# Fitting a minibinder to a Dehalococcoidia heme-binding protein

The starting design is a 65-residue minibinder that lays its strands against helices and loops of a heme-binding protein from a Dehalococcoidia bacterium. All structures and outcomes here are computed, and none has experimental confirmation.

Target: MLKRKTLTLEEAMRVINAVIDHAKKSNHIGIATVIVNPHGEIIASAKMDGRSPRFYKAAHRKAYSAAKFERDTSAIIDLHAASEAEGRKGPHDWNDSMLSTLPGGYLVVDEEENILGAVSVAGGTGGEFSDWNFIKIGFAALGDGYHHRPGMGEH

Starting binder: GMLFERKDESQVYIMKAPSGKPIVIIVDDDGNDELFVLTEEQVAKLPEIVEQLKKDGYKLIGEWN

Computed backbone of the complex, before any changes:
Amino acid sequence: MLKRKTLTLEEAMRVINAVIDHAKKSNHIGIATVIVNPHGEIIASAKMDGRSPRFYKAAHRKAYSAAKFERDTSAIIDLHAASEAEGRKGPHDWNDSMLSTLPGGYLVVDEEENILGAVSVAGGTGGEFSDWNFIKIGFAALGDGYHHRPGMGEH
Amino acid sequence: GMLFERKDESQVYIMKAPSGKPIVIIVDDDGNDELFVLTEEQVAKLPEIVEQLKKDGYKLIGEWN
């Protein structure tokens, strides 16, 4: 049987702590972050005090979607946009109510392109406090040998 | 791009998809999202759309290139 590599709890907690600490030190309005395994199951999650539960829901769906599609949610945005331009419906109609096209979900792969899971941020406010800029801090906490899988952006 | 939010935490993204297509993503107060690709006519009317968002209680909370 094939064994599947996944992010460990220790790795997930490093991401959470780094991202949340940065948001706190920056006095940001607050974020939620979710880390899932390759099946989209939660390894760990956190939501900052004062942000509503819907930001946890958004973060979970972003990480789930990245894992399910095996690419960053930005790639799903382009797929959805291409489908709508041709008169087809997007991920909502793909028989999975957890799927989301929101930016902020990022696949985590190792140097051998093994899919380890996904990480997300919801509640970013653009610019230096974009979901991506928070996630970069999370990837830095994972260390060398981890990267994300951006979208193809064209098809 | 622009991100708007109102008191019930619903949000509107006005942005380009990574492919360059102009899109709007609407997030309701339960966190359900829906994406629309804008026509050229709608892009031309973006200032009016933004003014209507402000009248509906949305505040600009983020901007990026």
């Amino acid at each position: 049987m094939l064994k599947r590599k996944t992010l460990t709890l220790e790795e997930a907690m490093r991401v959470i702590n780094a991202v949340i600490d940065h948001a706190k030190k920056s006095n940001h309005i607050g974020i939620a972050t979710v880390i899932v395994n390759p099946h989209g199951e939660i390894i760990a999650s956190a939501k900052m005090d004062g942000r509503s539960p819907r930001f946890y829901k958004a973060a979970h769906r972003k990480a789930y979607s990245a894992a399910k599609f095996e690419r960053d949610t930005s790639a799903i945005i382009d797929l959805h946009a291409a489908s709508e331009a041709e008169g087809r419906k997007g991920p909502h109609d793909w028989n999975d109510s957890m799927l989301s096209t929101l930016p902020g979900g990022y696949l985590v792969v190792d140097e051998e392109e093994n899919i380890l899971g996904a990480v997300s941020v919801a509640g970013g406010t653009g610019g230096e406090f974009s979901d991506w800029n928070f996630i970069k801090i999370g990837f830095a906490a994972l260390g060398d040998g981890y990267h994300h899988r951006p979208g193809m952006g064209e098809h | 791009g622009m991100l708007f939010e109102r008191k019930d935490e619903s949000q509107v993204y006005i942005m380009k998809a990574p492919s360059g297509k102009p899109i709007v993503i609407i997030v309701d107060d339960d966190g359900n999202d829906e994406l629309f690709v804008l026509t050229e006519e709608q892009v031309a009317k973006l200032p009016e759309i933004v003014e209507q968002l402000k009248k509906d209680g949305y505040k600009l909370i983020g901007e990026w290139n």

Binder Glu5 and Glu9 sit by the target's Arg51–Phe55 stretch, Pro18 and Ser19 meet its Asp78, and Tyr13, Val27 and Asp33 gather around its Leu102. Below, substituted residues belong to the binder and their contact partners to the target. Each mutant is built on, and compared with, the baseline: the best design so far.

## The strands and the loop facing Asp78

Problem: Glu9 hydrogen-bonds to Ser52 and Arg54 and rests on Phe55, while Leu35 covers Ile77, His80 and Ala81. Is predicted binding lower or higher after p.Glu9Asp and p.Leu35Phe?

Solution: Lower. No reliable complex emerges. The shorter acid or the bulkier ring may fit poorly.

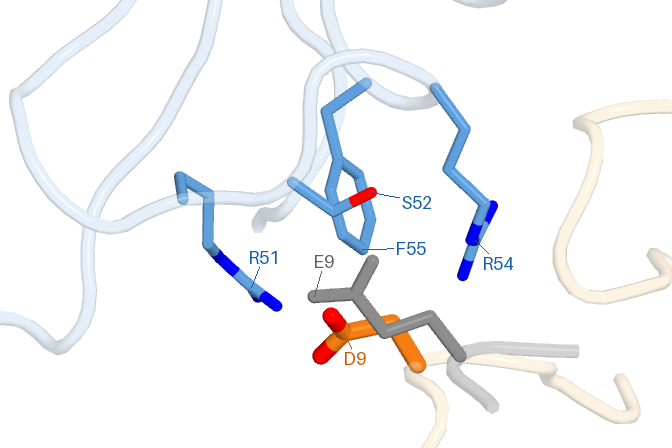
p.Glu9Asp near Ser52, Arg54 and Phe55, with the old side chain gray, the new orange and target residues blue. Only one of the repeated predictions is pictured each time, with dashes for its possible hydrogen bonds; the discussion ignores those that don't recur across predictions.

Problem: Glu5 forms a salt bridge with Arg51, close to Glu9's site. If p.Glu5Arg and p.Glu9Gly were the only differences, would predicted binding remain the same?

Solution: No, it would decrease, leaving the placement uncertain. Arginine may repel Arg51, and glycine may loosen strand 2.

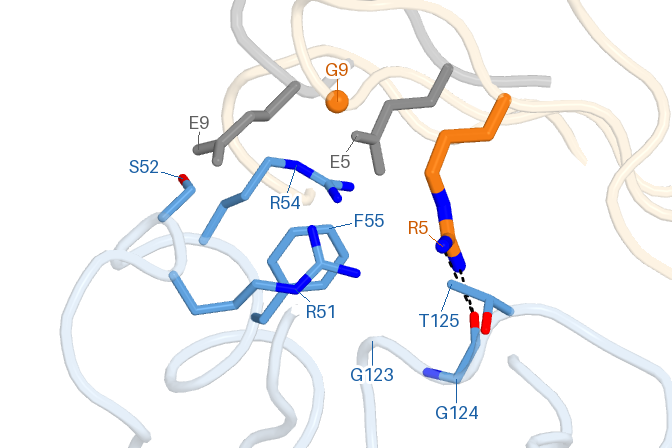
p.Glu5Arg and p.Glu9Gly near Arg51 and Phe55.

Problem: Pro18 touches Ser74 and Asp78, Ser19 hydrogen-bonds to Asp78, and Gly31's backbone bonds to Arg61. Are p.Pro18Lys, p.Ser19Ala and p.Gly31Asp likely to hurt the interaction?

Solution: No, they are predicted to help, and become the baseline. Ala19 loses contact, but Lys18 bonds to Asp78 through its backbone and reaches Met152. Asp31 bridges Arg54 and Arg61, plausibly a good charge match for this basic helix.

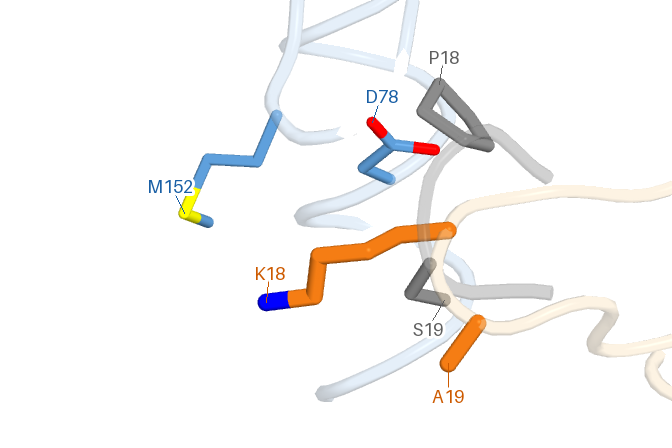
p.Pro18Lys and p.Ser19Ala near Asp78 and Met152, with the old binder laid onto the new pose.

Problem: Lys18 lies against Asp78 and Met152, and strand 3's Lys21 against Ala81. What is your best estimate: do p.Lys18Leu and p.Lys21Tyr strengthen, weaken or preserve binding?

Solution: They weaken it, by this prediction. Leu18 keeps Asp78 but misses Met152, and Tyr21 finds no lasting partner, which may explain the drop.

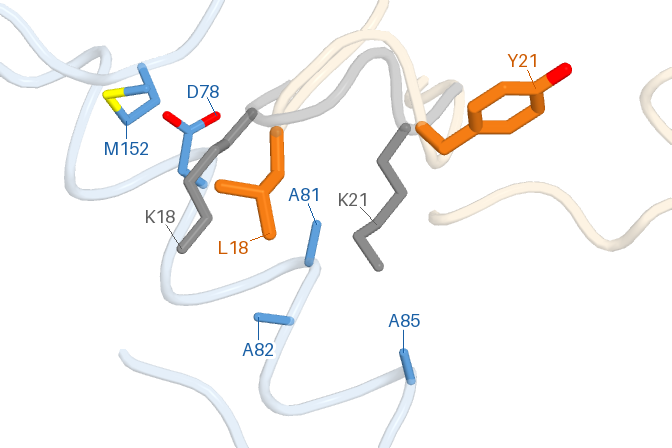
p.Lys18Leu and p.Lys21Tyr near Asp78, Ala81 and Met152.

## Strand 4 and its neighbours

Problem: Ala17 grazes the Asp78 helix, Lys18 sits as before, and Asp33 contacts Arg61, His92, Thr101 and Leu102. Evaluate the effect of p.Ala17Thr, p.Lys18Leu and p.Asp33Gln on affinity.

Solution: Predicted affinity increases, and all three are kept. Thr17 settles on Asp78, Leu18 spans Ser74, Asp78 and Glu154, and Gln33 hydrogen-bonds to Ser100 and Thr101's backbone. Leu18 has now appeared in a loss and a gain, so its company evidently matters.

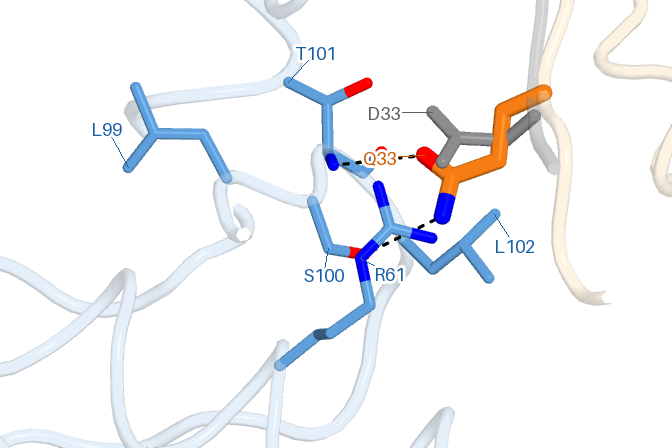
p.Asp33Gln near Ser100, Thr101 and Leu102.

Problem: Ile23 brushes Ile77 and Ala81, while Leu35 covers His80, Ala81 and Glu84. Quick question: do p.Ile23Leu and p.Leu35Thr improve binding?

Solution: No, predicted binding is far worse. Leu23 remains marginal, Thr35 holds only His80, and binder Gln33 loses contacts. Threonine is probably too short and polar for this helix face.

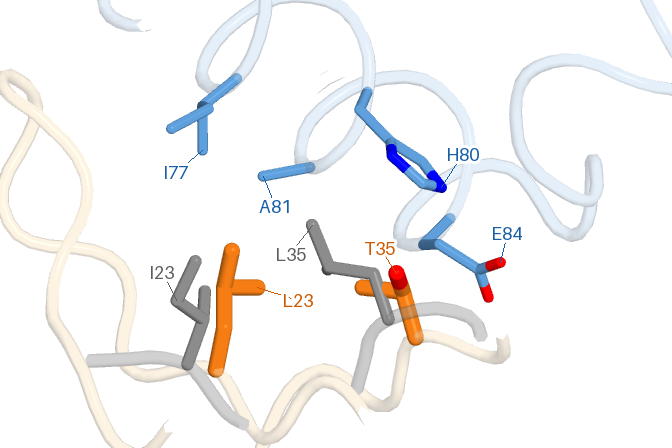
p.Leu35Thr and p.Ile23Leu near Ile77, His80 and Ala81.

Problem: Thr17 rests on Asp78, Asp31 pairs with Arg54 and Arg61, and Leu35 covers the His80 patch. Is predicted binding lower or higher after p.Thr17Gly, p.Asp31Arg and p.Leu35Ala?

Solution: Much lower, with no dependable pose. Arg31 would face like charges, and the two smaller residues probably sacrifice packing.

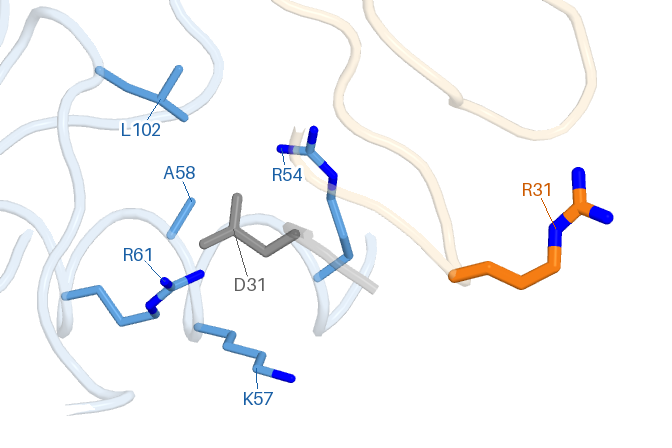
p.Asp31Arg near Arg54, Lys57 and Arg61, with the mutant laid onto the earlier pose.

## Strands 2 and 3

Problem: Ala19's backbone bonds to Asp78, and Lys21 skims Ala81, Ala82 and Ala85. With only p.Ala19Ser and p.Lys21Tyr, would predicted binding remain the same?

Solution: No, it would increase, giving a new baseline. Ser19 and binder Thr17 each add a hydrogen bond to Asp78. Tyr21 now lies across all three alanines, whose small side chains suit a flat ring. The remodelled loop may be what lets it settle this time.

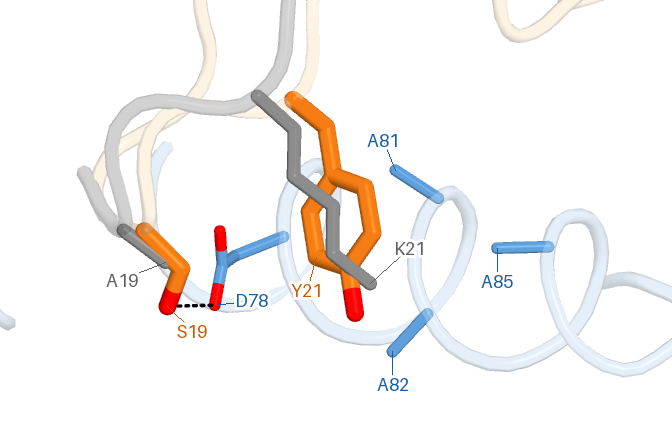
p.Lys21Tyr and p.Ala19Ser near Asp78, Ala81, Ala82 and Ala85.

Problem: Ser10 has no stable partner, and Val27 touches Leu102. Could you tell me whether p.Ser10Val and p.Val27Leu are likely to hurt?

Solution: Yes, the prediction is that they do. Val10 only brushes Arg54 and Leu27 keeps Leu102, but neighbouring hydrogen bonds to target Ser52, Arg54 and Lys57 disappear. Extra bulk may shift the sheet.

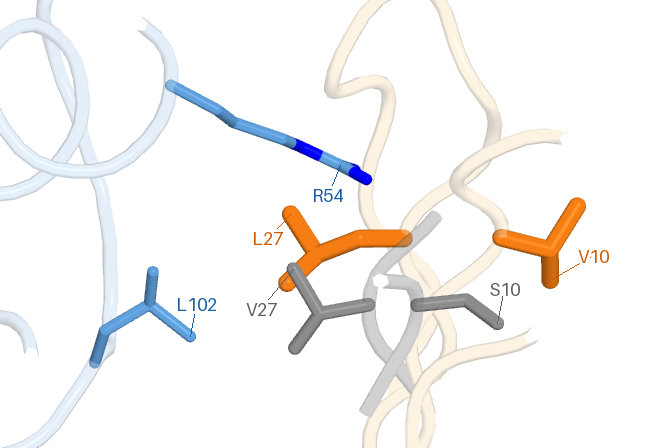
p.Val27Leu and p.Ser10Val near Arg54 and Leu102.

Problem: Leu18 nestles among Ser74, Asp78 and Gly151–Gly153, Tyr21 covers the alanines, and Asp28 grazes Arg54. By your estimate, do p.Leu18Ile, p.Tyr21Phe and p.Asp28Met strengthen, weaken or preserve binding?

Solution: They weaken it greatly, as modelled. Ile18 packs comparably, but Phe21 leaves the alanines and Met28 makes only glancing contacts. Binder Gln11 and Asp30 also lose their bonds to Arg54 and Lys57, so the damage seems distributed.

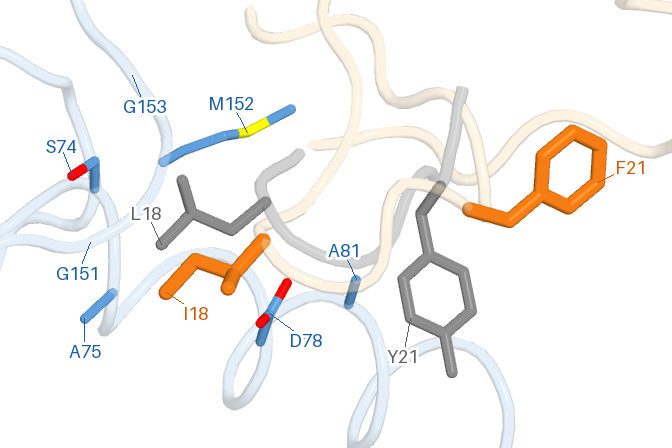
p.Leu18Ile and p.Tyr21Phe near Ser74, Asp78 and Ala81.

Problem: Tyr13 lies on Leu102 and Pro103, Asp28 skims Arg54, and Leu35 meets His80 and Ala81. Evaluate p.Tyr13Asp, p.Asp28Thr and p.Leu35Met.

Solution: Predicted affinity decreases sharply, without a credible pose. Putting a charge against nonpolar Leu102 and Pro103 is one suspect.

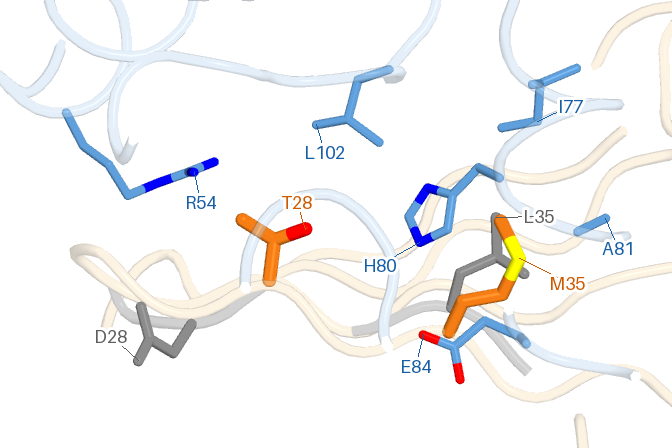
p.Leu35Met and p.Asp28Thr near Arg54, His80 and Ala81.

## The first strand and the face of the sheet

Problem: Leu3 just reaches Gly124, and Glu5 now only grazes Phe55. Do p.Leu3Phe and p.Glu5Asp make the binder bind better?

Solution: No, it is predicted to bind worse. Phe3 brushes Gly124 and Thr125, and Asp5 loses touch. Such faint contacts leave the cause unclear.

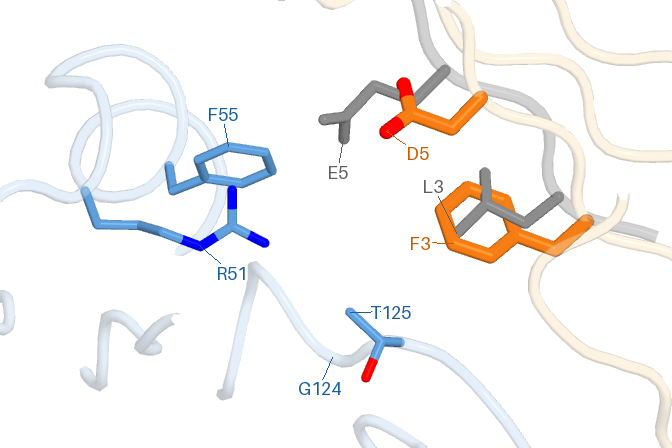
p.Leu3Phe and p.Glu5Asp near Phe55, Gly124 and Thr125.

Problem: Glu5 skims Phe55, and Gln11 hydrogen-bonds to Arg54. Is predicted binding lower or higher after p.Glu5Tyr and p.Gln11Asn?

Solution: Lower. Tyr5 finds no regular partner, and Asn11 seems too short to keep the bond. Binder Arg6 also approaches the like-charged target Arg51.

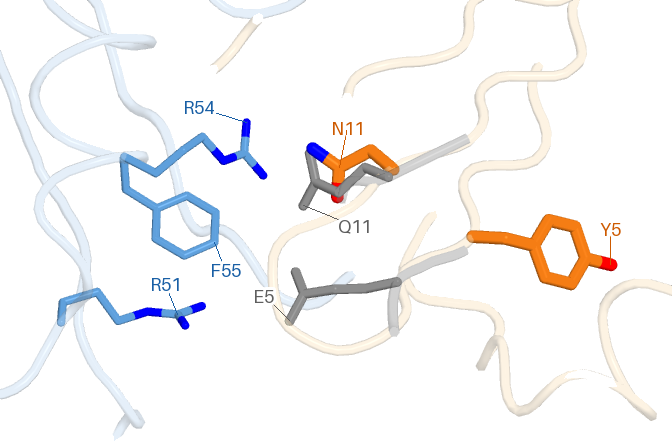
p.Gln11Asn and p.Glu5Tyr near Arg51, Arg54 and Phe55.

Problem: Gln33 bonds to Ser100 and Thr101 and lies on Leu102, while Val37 touches Ala81. Would predicted binding stay the same with just p.Gln33Ala and p.Val37Ala?

Solution: No, it would decrease. Both alanines make only light contact, and the hydrogen bonds from position 33 vanish, suggesting that reach and polarity matter there.

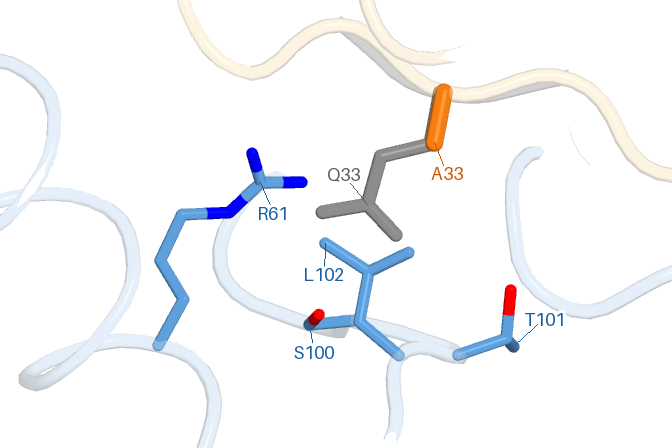
p.Gln33Ala near Ser100, Thr101 and Leu102.

Problem: Thr17 hydrogen-bonds to Asp78, and Leu18 sits between that helix and the Met152 loop. Are p.Thr17Val and p.Leu18Lys likely to hurt?

Solution: Yes, they are predicted to. Val17 packs on Ile77, Asp78 and Ala81 but lacks a hydroxyl, and Lys18 trades its contacts for a salt bridge with Glu154. The weakened grip on Asp78 probably outweighs that gain.

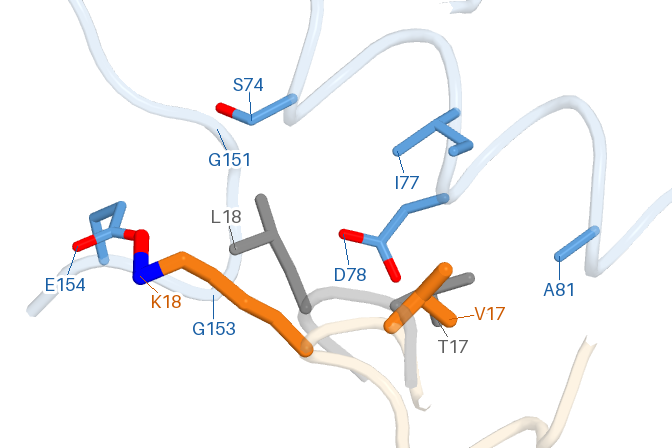
p.Leu18Lys and p.Thr17Val near Asp78 and Glu154.

## Around target Arg54 and Asp78

Problem: Glu9 contacts Ser52, Arg54 and Phe55, Thr17 holds Asp78, and Ile23 brushes Ile77 and Ala81. Would you estimate that p.Glu9Asp, p.Thr17Gln and p.Ile23Leu strengthen, weaken or preserve binding?

Solution: They weaken predicted binding severely, and the pose becomes unreliable. Aspartate favors strands less than glutamate does, and glutamine may be too long beside Asp78.

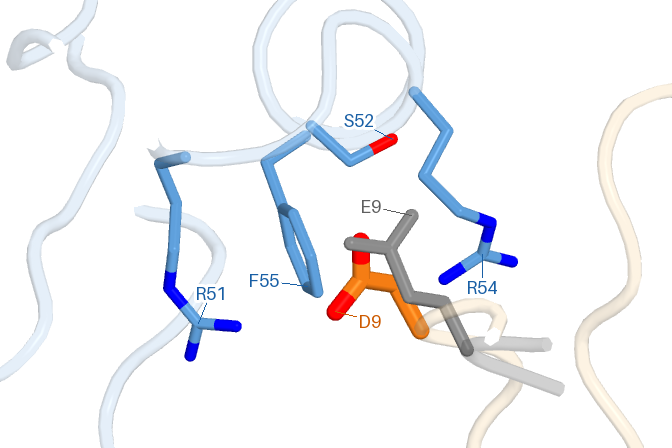
p.Glu9Asp near Ser52, Arg54 and Phe55.

Problem: Met15 rests on Pro103, Asp28 grazes Arg54, and terminal Asn65 has no consistent partner. Evaluate p.Met15Pro, p.Asp28Glu and p.Asn65Glu.

Solution: Predicted affinity falls steeply, with no trustworthy placement. Proline lacks a backbone hydrogen-bond donor and may disrupt strand 2.

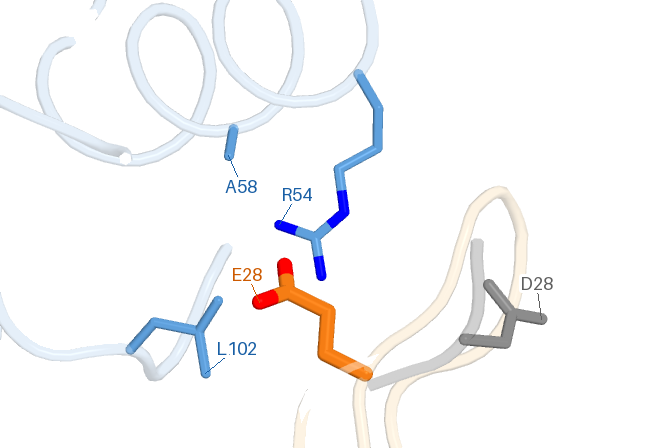
p.Asp28Glu near Arg54, with the mutant laid onto the earlier pose.

Problem: Tyr13 covers Leu102 and Pro103, Leu18 reaches from Ser74 to Gly153, and Asp30 pairs with Lys57. Do p.Tyr13Thr, p.Leu18Trp and p.Asp30Gln improve binding?

Solution: No, predicted binding is worse. Thr13 loses contact, Trp18 bonds to Met152's backbone but leaves Ser74, and Gln30 keeps only a backbone bond to Lys57. The lost packing and charge pair probably outweigh new salt bridges to Arg51 elsewhere.

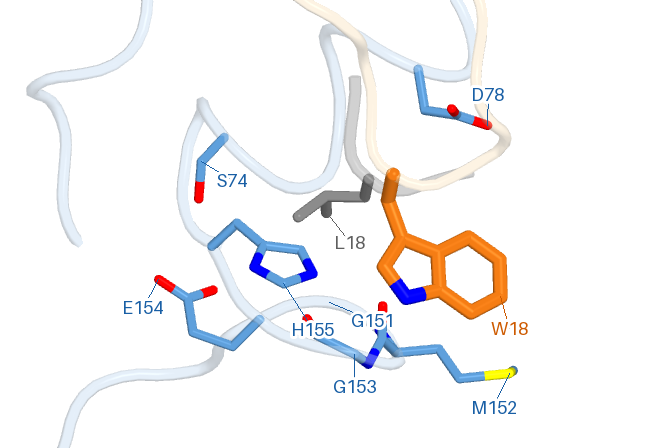
p.Leu18Trp near Ser74, Asp78 and Met152.

Problem: Glu9 still contacts Ser52, Arg54 and Phe55, while strand 4's Glu34 has no settled partner. Is predicted binding lower or higher after p.Glu9Ala and p.Glu34Gln?

Solution: Higher, and both are kept. Ala9 gives up Ser52 but retains Phe55 and the backbone bond to Arg54, while Gln34 stays unengaged. Binder Glu5 regains Arg51, and Gln11 packs against Arg54 and Phe55. Alanine may make room while keeping the strand firmer than glycine would, though neither substitution is tested alone.

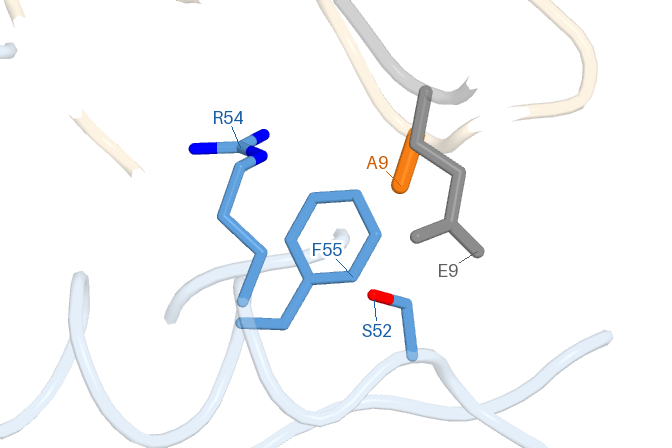
p.Glu9Ala near Ser52, Arg54 and Phe55.

## What this target wants

This last mutant is the overall best, with a confidently modelled interface and predicted binding far above the start.

Final binder: GMLFERKDASQVYIMKTLSGYPIVIIVDDDDNQQLFVLTEEQVAKLPEIVEQLKKDGYKLIGEWN

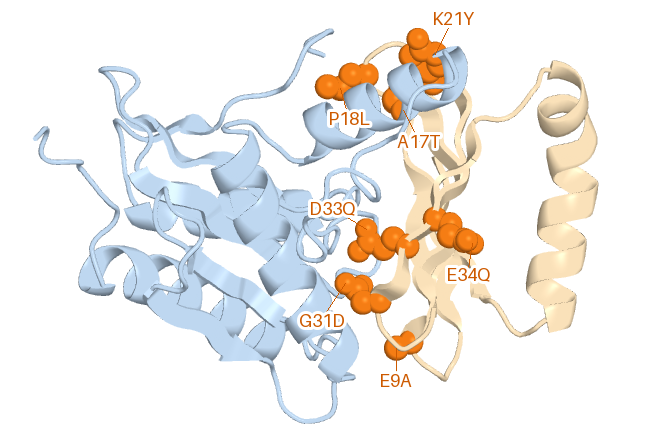
The final complex, with the target pale blue, the binder pale orange and side chains that differ from the start as orange spheres.

Because the substitutions come in groups, each preference is an inference. The predictions favor acids at binder positions 5, 30 and 31, facing target Arg51, Lys57, Arg54 and Arg61, with small Ala9 and longer Gln11 beside Arg54 and Phe55. Around target Asp78, they favor hydroxyls at binder positions 17 and 19, flanking a leucine.

They also favor nonpolar coverage: binder Tyr21, Leu35 and Val37 on the Ala81 helix, and Tyr13, Met15, Ile25 and Val27 over target Leu102 and Pro103, with binder Gln33 bonding to that same loop.

The predictions argue against positive charges facing the target's arginines, proline or glycine within strand 2, and trimming binder Tyr13 or Gln33. Every mutant that replaces binder Leu35 is also predicted to bind worse.